Antibody Fv designs against a Scopulibacillus biotin/lipoyl-containing protein

The target was a biotin/lipoyl-containing protein from Scopulibacillus.

Target sequence: MHIREIITKRWGEIEILTSPIFGTIEEVIVKGNSVKEFDPLFIIRNEQGALEKITAGLNGIIELLNVKKGDKVVPGTVLAHFKNVYFGK

Starting Fv, with VH and VL each numbered sequentially: VH: EVQLVESGGGLVQPGGSLRLSCAASGFTFSNYLMTWVRQAPGKGLEWVSVIFPGGKTAYADSVKGRFTISRHNSKNTLFLQMNSLRAEDTAVYYCARGKGGPFFDVWGQGTTVTVSS VL: DIQMTQSPSSLSASVGDRVTITCRASQSVGMFLNWYQQKPGKAPKLLIFAASRLQTGAPSRFSGSGSGTDFTLTISSLQPEDFATYYCQQFDGPPKITFGQGTKLEIK

The predicted pose of the binder on its target:
Amino acid sequence: MHIREIITKRWGEIEILTSPIFGTIEEVIVKGNSVKEFDPLFIIRNEQGALEKITAGLNGIIELLNVKKGDKVVPGTVLAHFKNVYFGK
Amino acid sequence: EVQLVESGGGLVQPGGSLRLSCAASGFTFSNYLMTWVRQAPGKGLEWVSVIFPGGKTAYADSVKGRFTISRHNSKNTLFLQMNSLRAEDTAVYYCARGKGGPFFDVWGQGTTVTVSS
Amino acid sequence: DIQMTQSPSSLSASVGDRVTITCRASQSVGMFLNWYQQKPGKAPKLLIFAASRLQTGAPSRFSGSGSGTDFTLTISSLQPEDFATYYCQQFDGPPKITFGQGTKLEIK
Repeated sequence: MHIREIITKRWGEIEILTSPIFGTIEEVIVKGNSVKEFDPLFIIRNEQGALEKITAGLNGIIELLNVKKGDKVVPGTVLAHFKNVYFGK
Repeated sequence: EVQLVESGGGLVQPGGSLRLSCAASGFTFSNYLMTWVRQAPGKGLEWVSVIFPGGKTAYADSVKGRFTISRHNSKNTLFLQMNSLRAEDTAVYYCARGKGGPFFDVWGQGTTVTVSS
Repeated sequence: DIQMTQSPSSLSASVGDRVTITCRASQSVGMFLNWYQQKPGKAPKLLIFAASRLQTGAPSRFSGSGSGTDFTLTISSLQPEDFATYYCQQFDGPPKITFGQGTKLEIK
């Protein structure tokens, strides 16, 4: 299974997670609202039928999930609203 | 029918203020991100601001600190508060909606703002 | 900031021609690019989103291709209603959304 990161800061420094690929949401695996860098968030079935794991690129808080299983996505589709926070050690 | 209708444009002096409105109908307004895009006379399109369903906002550098985008979901209305207006803000202002991202598939007819002494 | 440069700025073509319009980003925007058509006195209309996806209701003679910095919009057989100004629009980096300067397509 290939791992991809979603770069939230690229959308105007708005803390928004976007899909990097075309596909269909196979699973929303985000758990709770606190997220550590590299935590798995979504599984997307790409256009070739392969599953891709989408991981967090930053520590933060999920404020809103914008997709569910079965939703079609393209590059730039909003997956979640995200607040970048420093969790400290 | 899906429709967006802008209003509130007019003539204003430099340094003045205006509030634009965009009335939405025919869709679940609260589920869409909304944007303002402007077009100066004889010029191309210029993005102004966006607001997401969750309330997060972003602005073009040219308007940051002077313009405020907002929405009232229960009234199906998008707003643009424009303060400290300048001549270069003269344009037709369009509102548009995006489903799932900044893919603006429905636009209003535009409202004209003229900033002149 | 990302600049979007369209080529050509204007062109003349005849009905039935194959037309290609290009859009270049000053830095990579991946596939985060849309194309719009605008007729005089009208609001823009979305034609292509995510570089290559045809918007519902847009004619199949329109197609988009490219990724990264170089993108093209192609009209396979030009129709009378296709004479308009075309804009590319990135939605990846600073400023958050940028349009190209436009390409005016005129009757030859």

All structures and changes in binding were computed, and none was measured.

The first design, VH G54Y + G101S, gave greatly impaired predicted binding relative to the starting Fv, which remained the template. VH G54 in CDR-H2 had grazed target L64 and H81, and VH G101 in CDR-H3 had grazed target G76 and V78. No reliable pose emerged. Either glycine may have allowed a close approach or a loop shape that a side chain hindered.

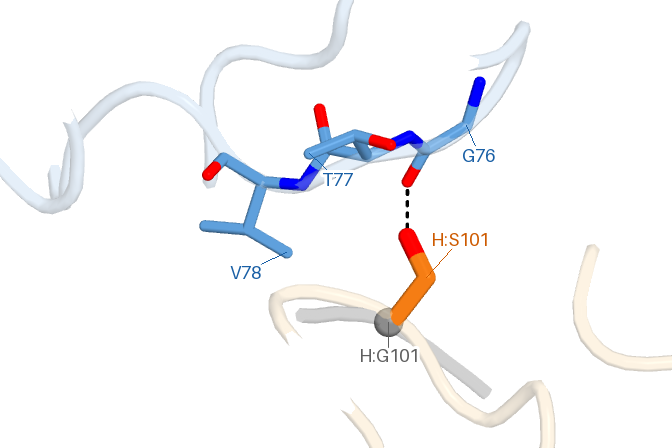
VH G101S near target G76, T77 and V78, with the old side chain gray, the new one orange and target residues blue. In every panel, a dashed line is a polar contact in that particular model; a bond that most other predictions lack is treated as absent in the text.

The expected effect of VH V50F + G101P + VL R53G on affinity was strongly detrimental, and the template was kept. VH V50 had rested against target W11, while VL R53 had lain on target F22 and formed a salt bridge with E47. Glycine could supply neither arginine contact, and proline may have distorted CDR-H3, but the new pose was too uncertain to tell.

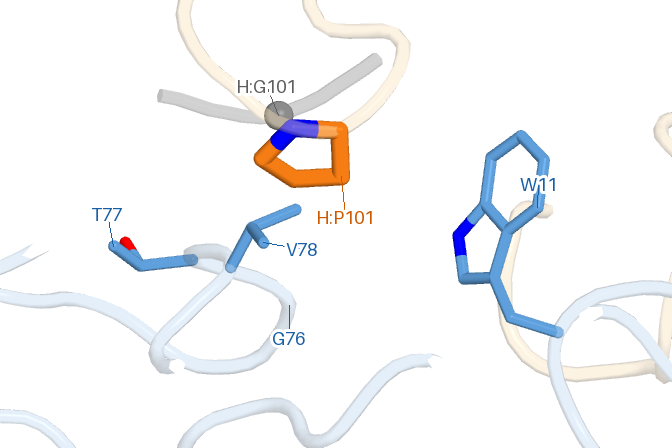
VH G101P laid onto the template's pose, near target W11, G76, T77 and V78.

For binding to the target, VH F52I + VL S28R + F32W was predicted to be detrimental and was dropped. VH F52 had covered target W11, I14, I16, V78 and H81, VL F32 had met target P75 and G76, and VL S28 had made no lasting contact. Isoleucine may have been too small for that broad patch, although no dependable pose was available to check this.

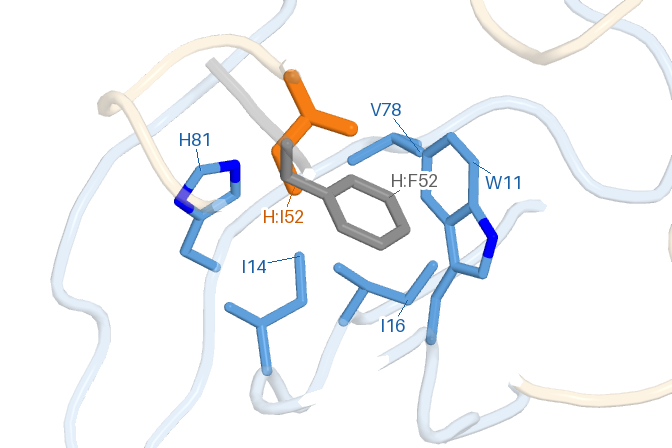
VH F52I among target W11, I14, I16, V78 and H81.

In silico, VH P102M + F103L + VL I97T lowered affinity sharply, so the template stood. VH P102 and VL I97 had both touched target W11, and VH F103 had lain against target V74 and G76. The design could not be placed with confidence. Changing both CDR3 loops together may have disrupted their fit to these largely nonpolar surfaces.

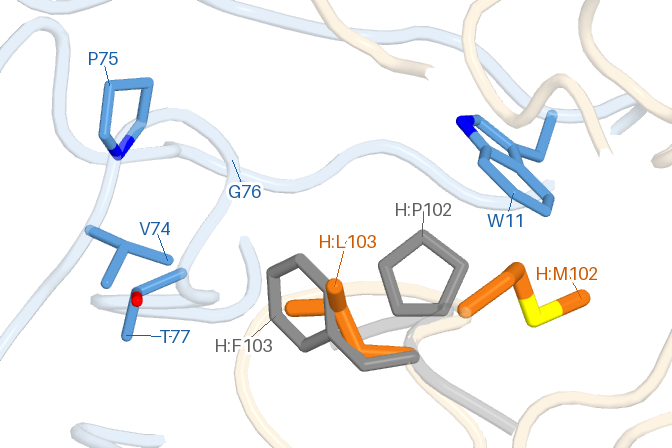
VH P102M + F103L beside target W11, V74, P75, G76 and T77.

The predicted affinity conferred by VH F103Y + VL K96I exceeded that of the template, and this design took its place. VH Y103 kept the contact with target V74 and exchanged packing on G76 for a hydrogen bond to the P75 backbone. VL I96 met target W11 as the lysine had, while VH V50 and VL I97 lost touch with it. The added hydroxyl, an uncharged neighbor for the indole, or both may have helped.

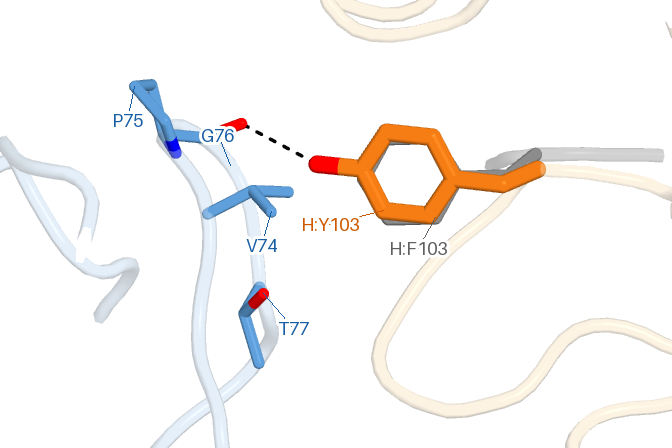
VH F103Y beside target V74, P75, G76 and T77.

With VL G30D + F32W + D92Y, the binder was predicted to be tighter and became the template. In CDR-L1, VL W32 retained the phenylalanine's contacts with target K9, P75 and G76 and also reached W11 and T18. In CDR-L3, VL Y92 gave up a salt bridge to target K9, instead packing on it and making backbone hydrogen bonds to K9 and W11. VL D30, like the glycine, had no stable contact. Broader aromatic coverage plausibly outweighed the lost charge pair.

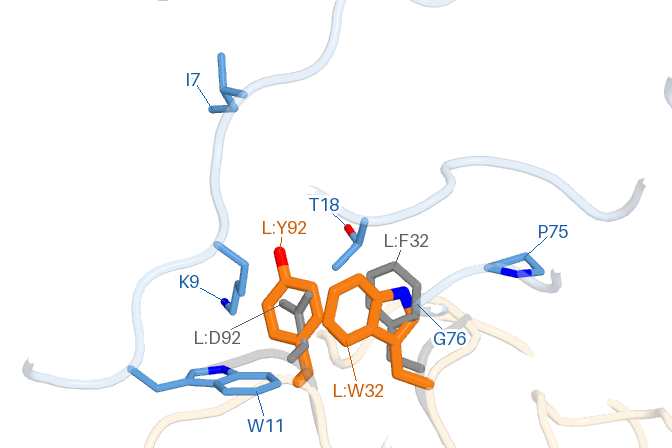
VL F32W + D92Y with target I7, K9, W11, T18, P75 and G76.

Modelling of VH G54T + A58M + VL I96L indicated impaired binding, and the replacements were discarded. Where the old CDR-H2 residues had only brushed the target, VH T54 now met target H81 and VH M58 met W11 and I14. VL L96 stayed on target W11, but VL W32 lost target P75. The added contacts brought no net benefit, perhaps because crowding around W11 shifted the tryptophan of VL.

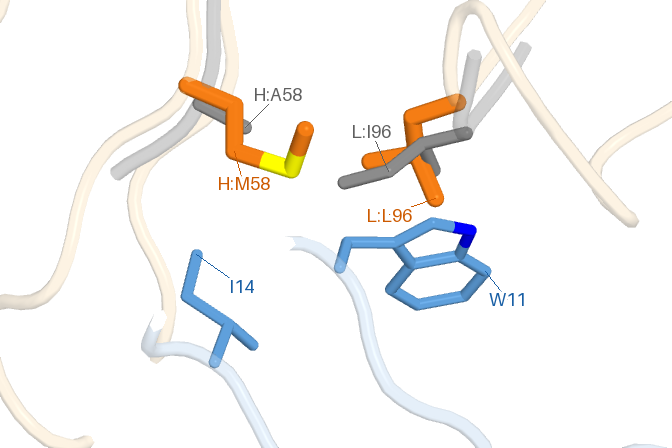
VH A58M + VL I96L beside target W11 and I14.

The computed effect of VH F52Y + VL Y92R on affinity was severely detrimental, leaving the template unchanged. VH F52 had sat against target W11, I14 and H81, and VL Y92 against target K9. No trustworthy pose resulted. A hydroxyl may have been hard to bury at the first site, or arginine may have repelled the lysine at the second.

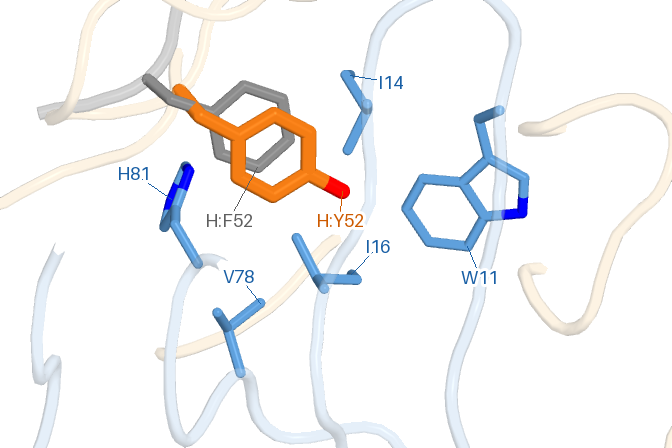
VH F52Y among target W11, I14, I16, V78 and H81.

For predicted binding, VH P102W + VL R53M was highly detrimental and was not kept. VH W102 pressed on target W11 and I16, where proline had only skimmed W11. VL M53 held target F22 but lost the E47 salt bridge. The backbone hydrogen bond from VH G100 to target V78 also disappeared, as did the contacts of VL M31 with target F22 and P75, suggesting that the bulky indole displaced the loops.

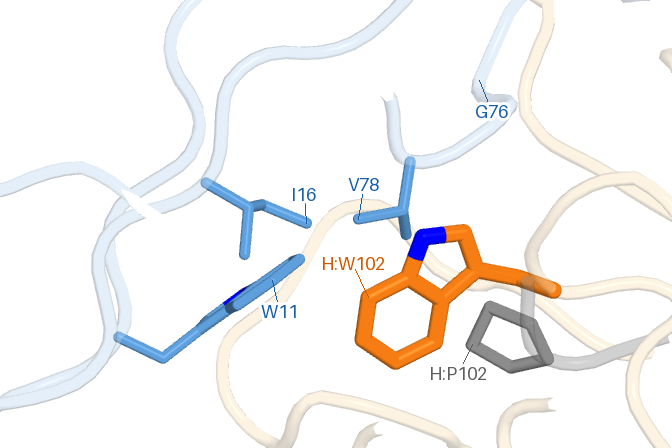
VH P102W near target W11, I16, G76 and V78.

In silico, VL W32D + I96Y reduced affinity greatly, and the template was retained. VL D32 formed a salt bridge with target K9 in place of the tryptophan's packing across K9, W11, T18, P75 and G76. VL Y96 still touched target W11, while VL Y92 lost its hydrogen bond to target K9. A charge pair was probably a poor substitute for a wide aromatic face.

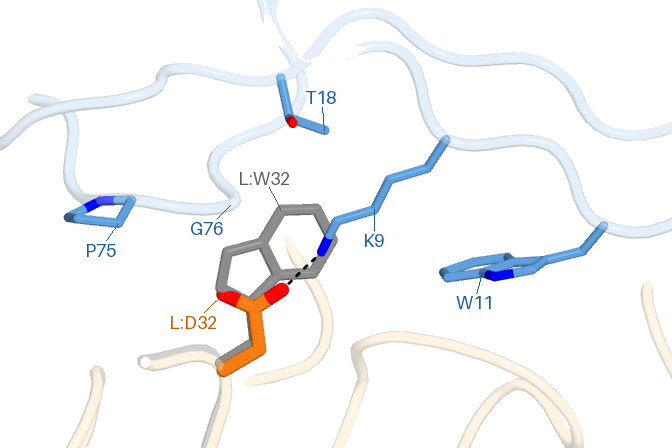
VL W32D with target K9, W11, T18, P75 and G76.

The modelled affinity of VH K56R + VL R53Y trailed far behind that of the template, which stayed. VH R56 preserved the lysine's packing on target I14 and its salt bridge with E63. VL Y53 lay on target F22 and P75 without the E47 salt bridge, and VL M31 and A50 both came away from target F22, with A50 also leaving V74. The losses pointed toward the VL replacement, although it was not tested alone.

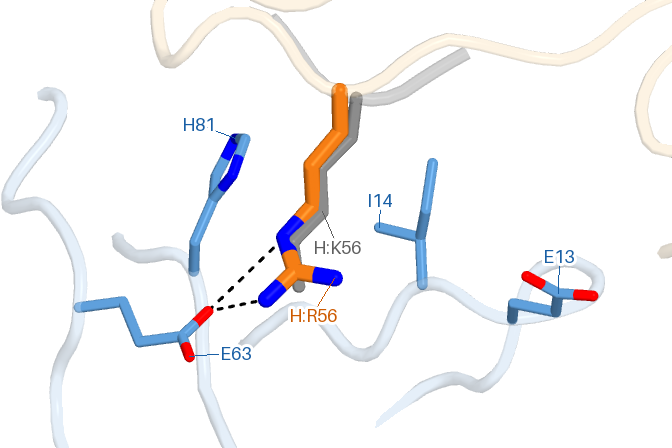
VH K56R near target E13, I14, E63 and H81.

With VH K56Y + VL R53N + Y92L, the binder was predicted to be much looser and was set aside. The replacements removed the positive partners of target E63 and E47, along with the aromatic ring against target K9. Losing both salt bridges was a plausible cause, but the new contacts could not be established.

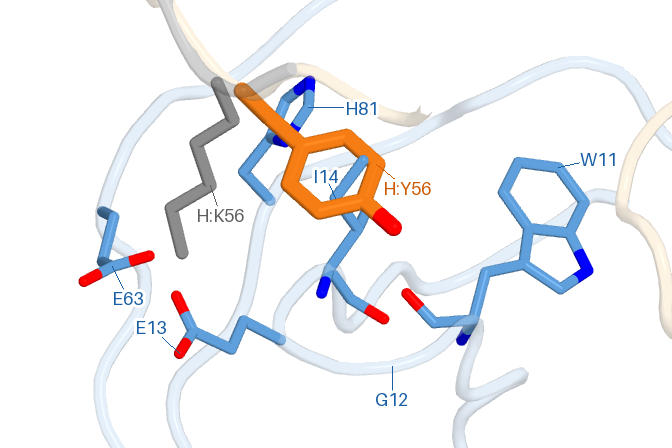
VH K56Y laid onto the template's pose, near target W11, G12, E13, I14, E63 and H81.

Modelling of VH F52K + VL Y92N showed heavily impaired binding, so the template carried on. The design lacked the rings that had covered target W11, I14 and H81 from VH and target K9 from VL, and its placement was uncertain. Burying a lysine in the mostly hydrophobic patch would probably have been costly.

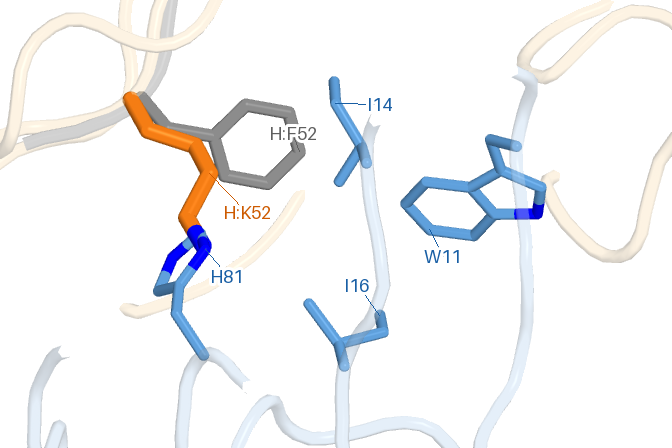
VH F52K laid onto the template's pose, near target W11, I14, I16 and H81.

The expected effect of VH G100L + VL F49L on affinity was beneficial, and this design became the template. VH L100 kept the glycine's backbone hydrogen bond to the backbone of target V78 and added packing on V67, D71 and T77. In the framework, VL L49 touched target V74 as phenylalanine had. Filling unused space beside CDR-H3 seemed the likelier explanation, though the replacements were not separated.

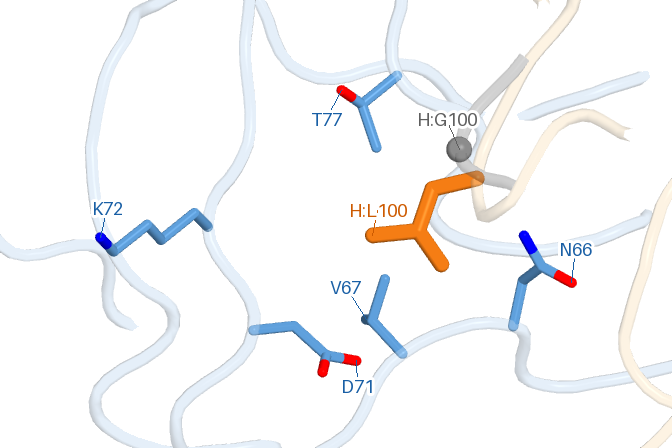
VH G100L beside target N66, V67, D71, K72 and T77.

For binding, VH P53W + VL L49I + G93A was predicted to be detrimental and was not adopted. VH W53 lay on target N66, V78 and H81, where proline had lightly touched L64, N66 and H81. VL I49 stayed on target V74. VL A93 lost the glycine's faint contacts with target K9 and W11, and neighboring VL Y92 lost its hydrogen bond to W11, possibly because alanine altered the CDR-L3 backbone.

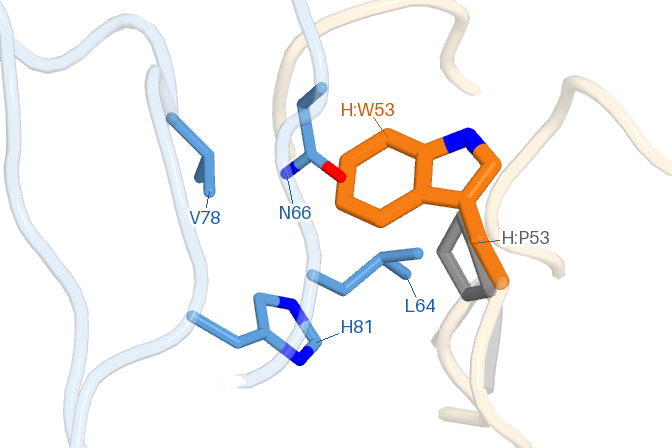
VH P53W near target L64, N66, V78 and H81.

The computed affinity conferred by VH P53K + G101V trailed that of the template, which was kept. VH K53 firmed up a marginal contact with target L64, and VH V101 met target T77 where glycine had grazed V78. However, VH Y103 lost its packing on target V74 and the hydrogen bond it made to T77 in this template. The branched valine may have crowded it out.

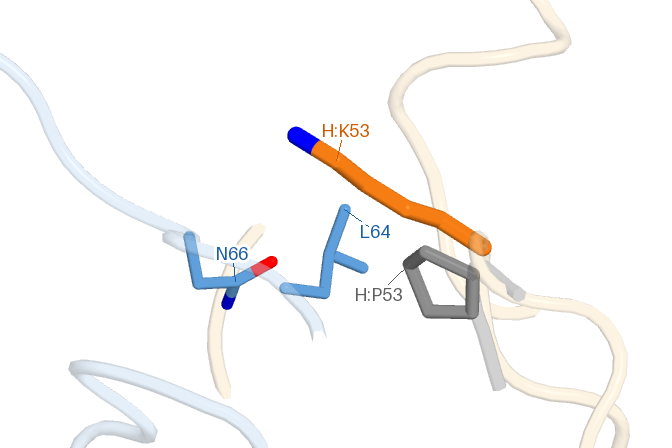
VH P53K near target L64 and N66.

The best design overall carried VH G100L + F103Y + VL G30D + F32W + F49L + D92Y + K96I. It was predicted to bind far better than the starting Fv, with a confidently modelled interface.

Final sequence: VH: EVQLVESGGGLVQPGGSLRLSCAASGFTFSNYLMTWVRQAPGKGLEWVSVIFPGGKTAYADSVKGRFTISRHNSKNTLFLQMNSLRAEDTAVYYCARGKLGPYFDVWGQGTTVTVSS VL: DIQMTQSPSSLSASVGDRVTITCRASQSVDMWLNWYQQKPGKAPKLLILAASRLQTGAPSRFSGSGSGTDFTLTISSLQPEDFATYYCQQFYGPPIITFGQGTKLEIK

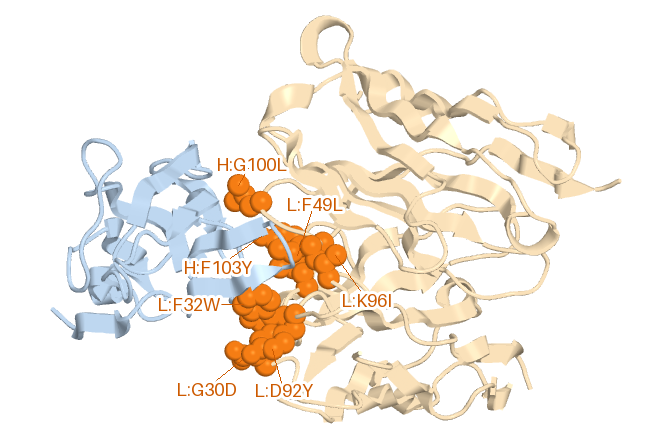
The final complex, with the target pale blue, the binder pale orange and side chains that differ from the start as orange spheres.

The predictions favored aromatic and aliphatic coverage around target W11: phenylalanine at VH 52, tryptophan at VL 32, isoleucine at VL 96, and tyrosine at VL 92 against target K9. Along target V74 to V78, they favored a hydrogen-bonding tyrosine at VH 103 and leucines at VL 49 and VH 100, with the latter's backbone bond to V78 intact. VL M31 and A50 covered target F22, while the positive side chains of VH K56 and VL R53 paired with target E63 and E47, respectively.

They disfavored designs that removed those salt bridges, put charged residues at the aromatic positions, or replaced the glycines and prolines at VH 53, 54, 101 and 102. Because replacements always came in groups, these preferences for single positions were inferences. Larger side chains tended to improve predicted binding when they extended the interface while leaving most of its existing packing and hydrogen bonds in place.